# Editing a minibinder against bacterial RNA pyrophosphohydrolase

The surface this binder covers on bacterial RNA pyrophosphohydrolase spans helices, strands and loops, with many arginines set among leucines and aromatic residues. The 64-residue minibinder meets it with two helices.

Target sequence: MQNFEPIFANDGYRPNVGIIICNNQGQLFWARRVNQDGWQFPQGGVSRNESLVEAMYRELQEETGLQKEQVRLVAHTKEWLRYDLPRRLLRNQRRRAQSTGRRRVNFRGQKQVWFLIELIEDDSVVDLAAGLETPEFDSWRWVDMHHAIDNIVEFKKTVYQRALSELHEFLPTNN

Starting binder: MDFNDEKFKKELREYLEVYYFYKDYLKWAKENEGEDSEQYSELKDQFDDFLEDFIEFLIEYLNR

Modelled complex:
């Protein structure tokens, strides 16, 4: 068992999987969220009745239309990677906490296991509208990992750096 | 582009990411903890506090 703590630990972090999709040239799937200028890798929450791998394949299909048989699971990160919401954007929560003491439940951010998968079929099998009544993404393209790190929202950057630092050696064209 | 506009765009992107984090988390909590749970109620209160922060951010920019 690769993780050392329960998925549902009541620790203030939503359990989540991230998906880095590469092609046979080592380029990474990069997608724009519907109705905003926010590009990211696919990701999603883990439900109580599924494993991390099951959640990964479900989110993959829901967000990109890709089926399990159209990809190859290459690797995953060894432990949970956590990010916190930026505290400077949460001024009212901090004011309330200071006036009434600490809350019993503190929702801090997400904890993520990141999967590297390779698309082994033609790009045309990607269908951003296939899985959900409301698509998560409205556009996608191949990028290198520096582009992804440079363009992800600031408070997720460290998690992206850690995930890619661990996983980049498994990319098909990594020299 | 003016430095204040670039700073605003960068911060706005962060607020939008936090907004979608709460929307996704509330949906997840409803499905996994239940809409009547203390966890969902507390998360909803935190989301409401965040929305006030988001509104304040927008007002501050518009009135600068």

Every structure and every effect on binding described here comes from computation rather than experiment. Each trial edits the best design so far and is compared with it; edits carry forward only where noted.

## Trial 1: E33R/D53S

Binder E33, in helix 1, forms a salt bridge with target R48, while D53, in helix 2, hydrogen-bonds to target R91 and N92. What does replacing both acids do?

Prediction: Computed binding is about the same. The new arginine faces a like charge in target R48, and the serine retains a hydrogen bond to target N92. Neither acid seems essential, though their effects could offset each other.

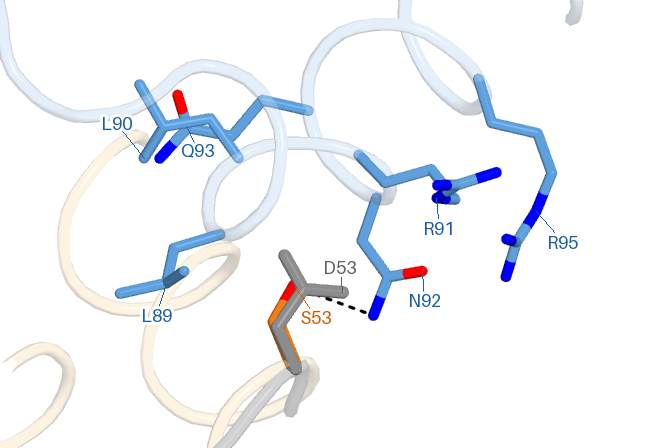
D53S near target R91 and N92, with the old side chain gray, the new one orange and target residues blue. These views use one predicted model apiece and draw its polar contacts as dashes; only those that persist from model to model count as bonds in the text.

## Trial 2: E17L

In helix 1, binder E17 forms salt bridges with target R33 and K156 and rests against V153 and F155. How does leucine fare here?

Prediction: Predicted binding is far weaker. Leucine still touches target V153 and F155 but loses both salt bridges, probably leaving two positive groups without their partner.

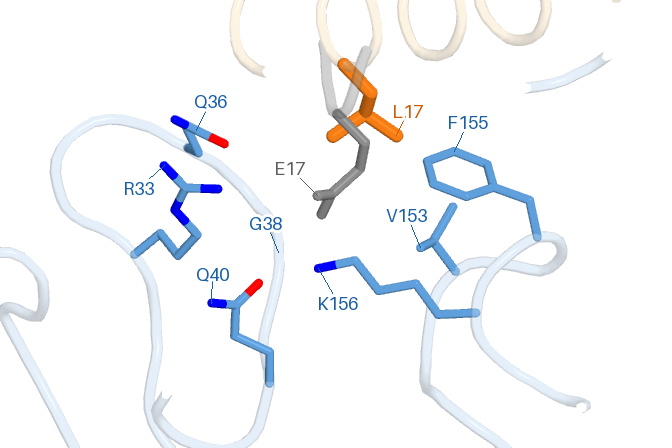
E17L among target R33, V153, F155 and K156.

## Trial 3: Q46W

Binder Q46, in helix 2, lies against target Q93 and F107. What happens with a much larger side chain?

Prediction: The edit is expected to reduce affinity. Tryptophan keeps the backbone hydrogen bond to target Q93 but trades F107 for V105, and binder V18 loses target F155. Its bulk may shift how the helices sit.

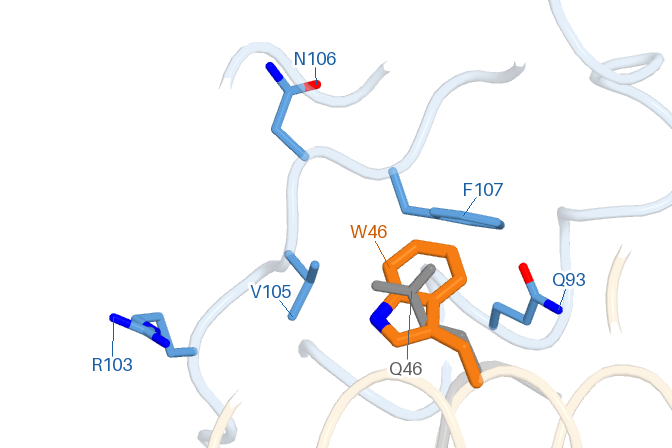
Q46W beside target Q93, V105 and F107.

## Trial 4: W28Q/Q46E

Binder W28, in helix 1, nestles among target F8, R14, P15 and G45, while binder Q46 touches target Q93 and F107. What follows from removing the ring and adding an acid?

Prediction: Predicted binding holds steady. Binder Q28 hydrogen-bonds to target R14, and binder E46 leaves target F107 for a salt bridge with R104. These polar contacts may offset packing lost at binder positions 28 and 18.

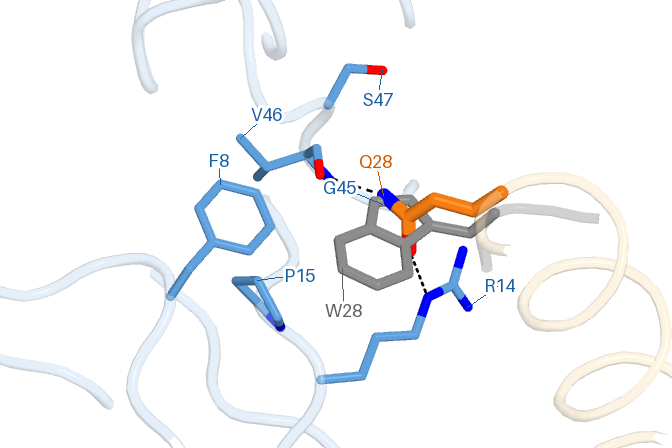
W28Q with target F8, R14, P15 and V46.

## Trial 5: E60D

Binder E60, late in helix 2, only grazes target R91. Does the length of this acid matter?

Prediction: Expected affinity is essentially unchanged. Aspartate makes no lasting target contact, suggesting that the original one contributes little.

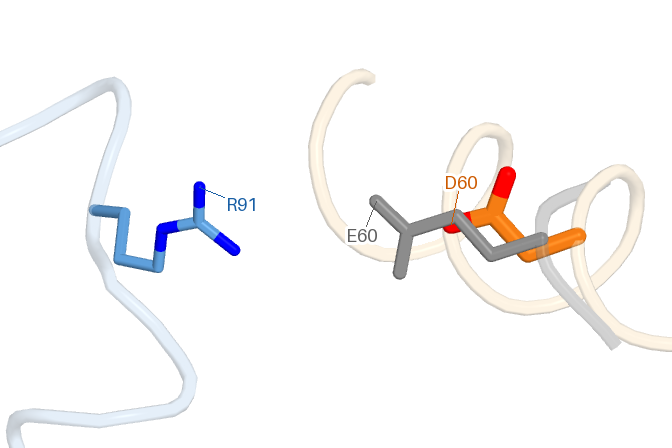
E60D near target R91.

## Trial 6: E33Y

Binder E33 pairs with target R48. What if an uncharged aromatic residue takes its place?

Prediction: The edit is predicted to strengthen binding, and it carries forward. Tyrosine only brushes target R48, while binder R13 gains a hydrogen bond to the backbone of target W39. That bond also appears in trials 1 and 4 without a net benefit, so the contacts do not readily explain the gain.

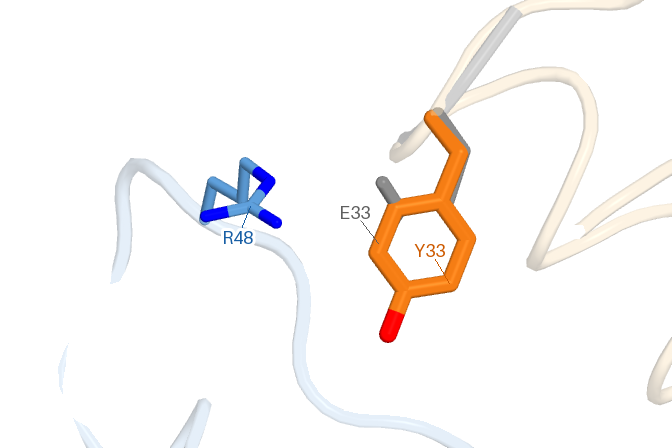
E33Y beside target R48.

## Trial 7: Y15R

Binder Y15, in helix 1, leans on target L89. How does arginine compare?

Prediction: The edit is computed to be roughly neutral. Arginine also meets target L89, presumably through the hydrocarbon part of its side chain. Elsewhere, salt bridges form and hydrogen bonds disappear, perhaps in balance.

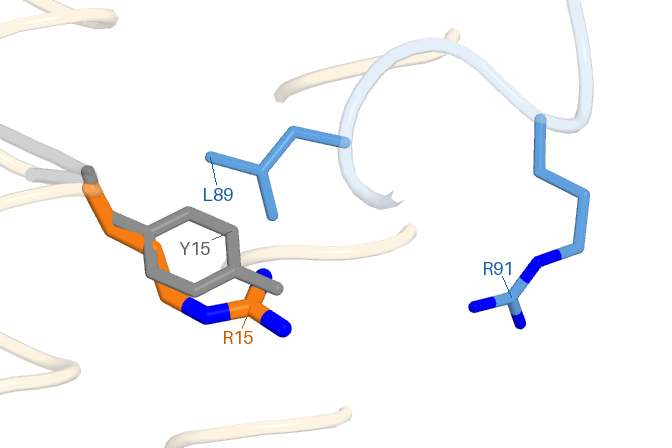
Y15R near target L89 and R91.

## Trial 8: E52D/D53P

In helix 2, binder E52 skims target N92, while D53 hydrogen-bonds to target R91 and N92 and forms a salt bridge with the former. What do a shorter acid and a proline bring?

Prediction: Modelled binding stays about level. Both new residues touch the target only lightly, and binder E56 loses its salt bridge with target R91. Proline also tends to strain helices, so the contacts leave this tolerance unexplained.

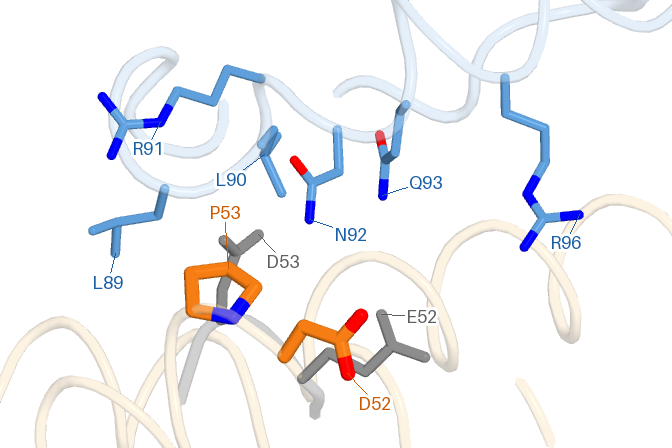
E52D/D53P near target L89, R91, N92 and R96.

## Trial 9: K23R

Binder K23, in helix 1, has no stable contact with the target. What comes of exchanging one positive side chain for another?

Prediction: Predicted binding is stronger, and K23R is kept. Arginine makes no stable contact either, but target R33 switches its salt bridge from binder D24 to binder E17. The benefit may arise indirectly from that rearrangement.

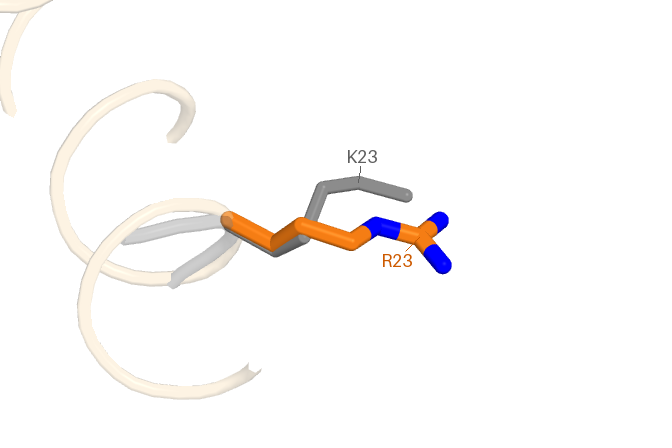
K23R, with no target residue close enough to be drawn.

## Trial 10: D45E

Binder D45, in helix 2, lacks a consistent target partner. Does a longer reach change anything?

Prediction: No appreciable change in affinity is expected. Glutamate reaches target R96 without forming a salt bridge, a contact that apparently adds little.

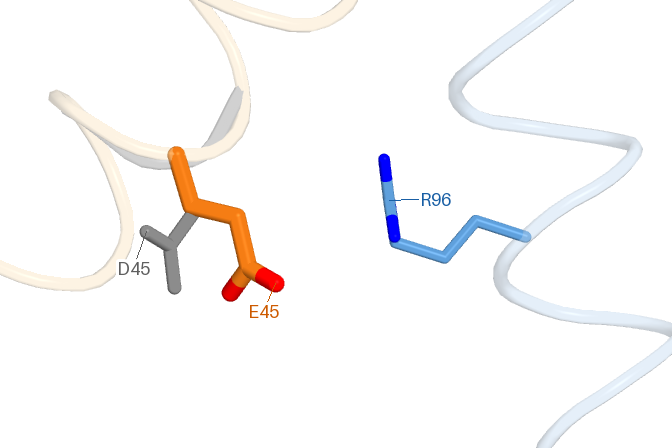
D45E beside target R96.

## Trial 11: E42S

Binder E42, in helix 2, rests against target R104. What does trimming it to serine do?

Prediction: Computed binding remains similar. Serine makes only glancing contact with target R104, V105 and F107. New packing by binder W28 and N32, on target V46 and F8 respectively, may compensate.

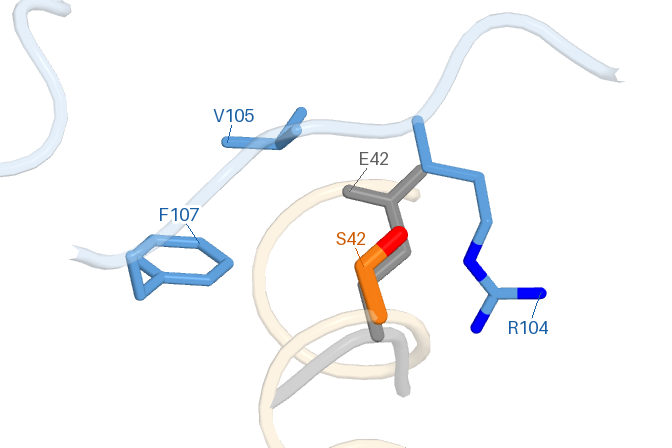
E42S near target R104, V105 and F107.

## Trial 12: E17S

Binder E17 bridges target R33 and K156 while touching V153 and F155. How does a small polar residue fare?

Prediction: The edit is computed to be unfavorable. Serine still contacts target V153 and F155 but forms neither salt bridge, although binder D24 picks up target R33. Taken with E17L, this suggests that the site needs negative charge.

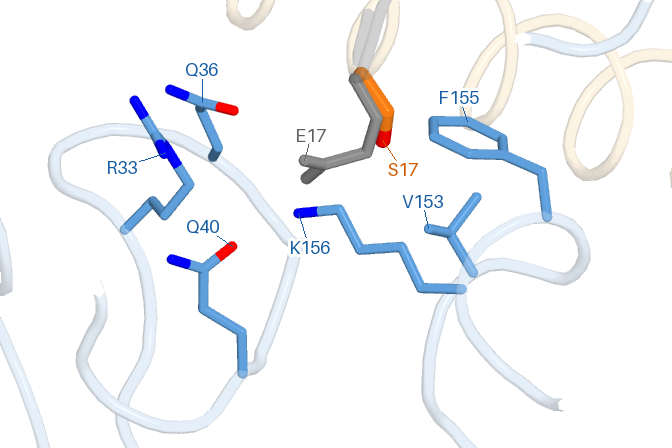
E17S among target R33, V153, F155 and K156.

## Trial 13: E14I/Q39V

Binder E14, in helix 1, forms a salt bridge with target R88 and contacts V153 and F155. Binder Q39, in helix 2, scarcely reaches target F107. What if both become branched and nonpolar?

Prediction: The pair is expected to enhance affinity, and both edits carry forward. Isoleucine gives up the salt bridge but stays against target F155, while valine settles onto target F107. Nonpolar side chains plausibly suit these rings, though neither edit can be credited alone.

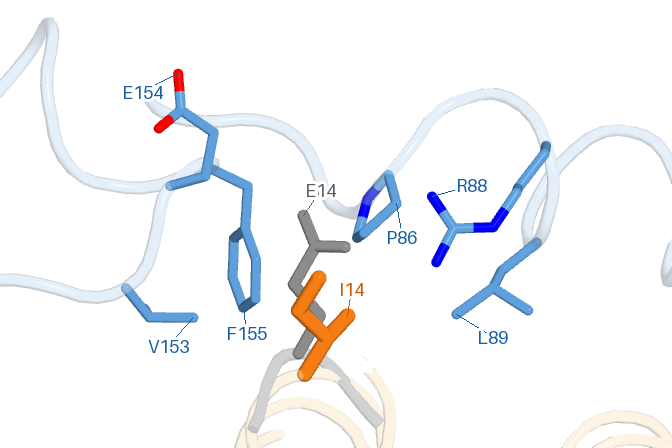
E14I near target R88, V153 and F155.

## Trial 14: D45E

Binder D45 now lightly touches target R102. What does glutamate do in this setting?

Prediction: Predicted binding hardly moves. Glutamate forms a salt bridge with target R102, but pairing with a loop arginine may barely repay the cost of restraining both side chains.

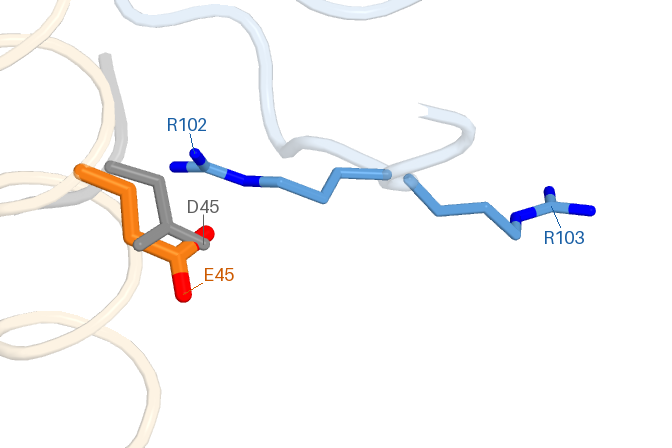
D45E near target R102 and R103.

## Trial 15: E56Q

Binder E56, in helix 2, now forms a salt bridge with target R96. What happens when its charge is removed?

Prediction: Expected affinity is much the same. Glutamine loses the contact, and binder D53 also loses its bridge to target R96, but binder D49 gains one. Neighboring acids seem able to stand in for each other.

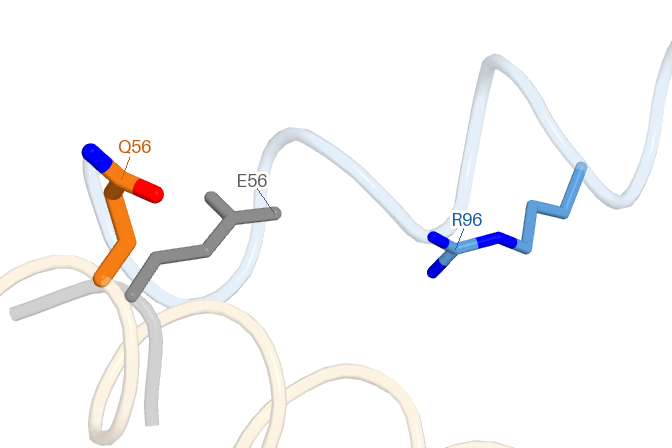
E56Q beside target R96.

## Trial 16: S41K

Binder S41, in helix 2, makes no persistent target contact. Does a positive charge here matter?

Prediction: The computed effect is negligible. Lysine also stays clear of the target, which probably explains the result, despite a new hydrogen bond between binder D53 and target N92.

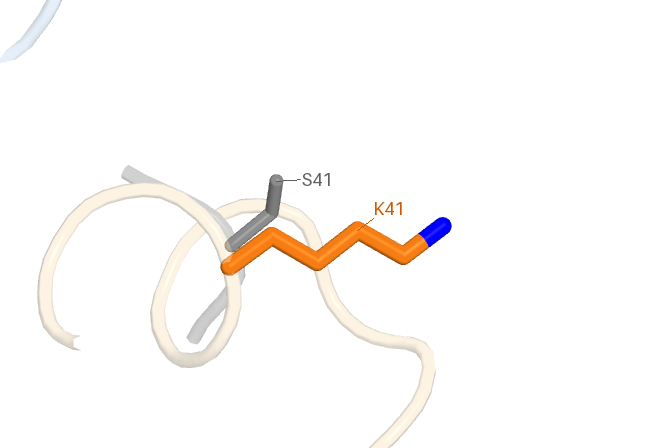
S41K, with no target residue near enough to show.

## Trial 17: F21L/E38D

Binder F21, in helix 1, sits against target L85, G109 and Q110, while binder E38, in helix 2, has no regular target partner. What does shrinking both do?

Prediction: Together the edits are predicted to weaken binding. Leucine keeps target Q110 but exchanges L85 and G109 for Y83 and F155, and binder E17 loses its bridge to target R33. Aspartate stays out of contact, so the missing ring is the likelier cause, though it is not tested alone.

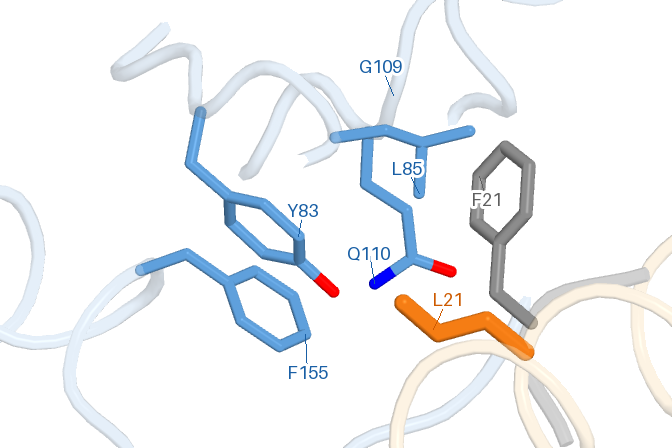
F21L among target Y83, L85, G109, Q110 and F155.

## The final design

The best design overall carries E14I/K23R/E33Y/Q39V. Its predicted binding is far stronger than that of the starting binder, and its interface is modelled with confidence.

Final binder: MDFNDEKFKKELRIYLEVYYFYRDYLKWAKENYGEDSEVYSELKDQFDDFLEDFIEFLIEYLNR

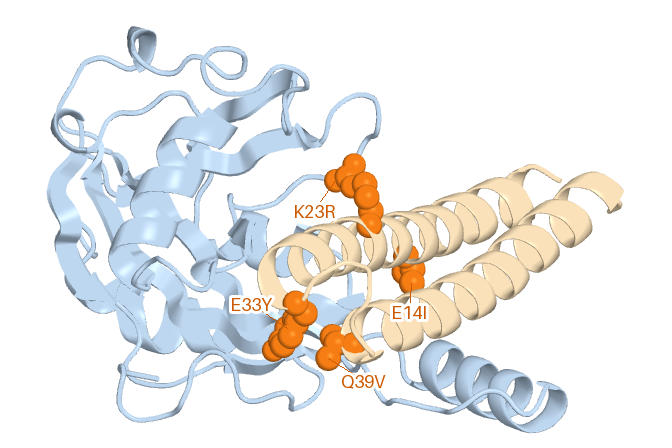
The whole final complex, with the target pale blue, the binder pale orange and side chains that differ from the start as orange spheres.

## What this target wants

The predictions most clearly favor glutamate at binder position 17, pairing with target R33 and K156. Around it, they appear to prefer an aromatic ring at binder position 21 and, as a pair, branched nonpolar residues at 14 and 39 against target F155 and F107. They also favor tyrosine at binder position 33 and arginine at 23, for less certain reasons; in the final model these meet target R48 and E136, respectively.

Binder W28 and Q46 extend the interface, although a joint polar replacement is tolerated. Along helix 2, making or breaking salt bridges with target R91, R96 or R102 changes predicted binding little, so an arginine-rich surface does not reward every acid equally.

The predictions argue against removing the charge at binder position 17, placing tryptophan at 46 and, probably, giving up the ring at 21.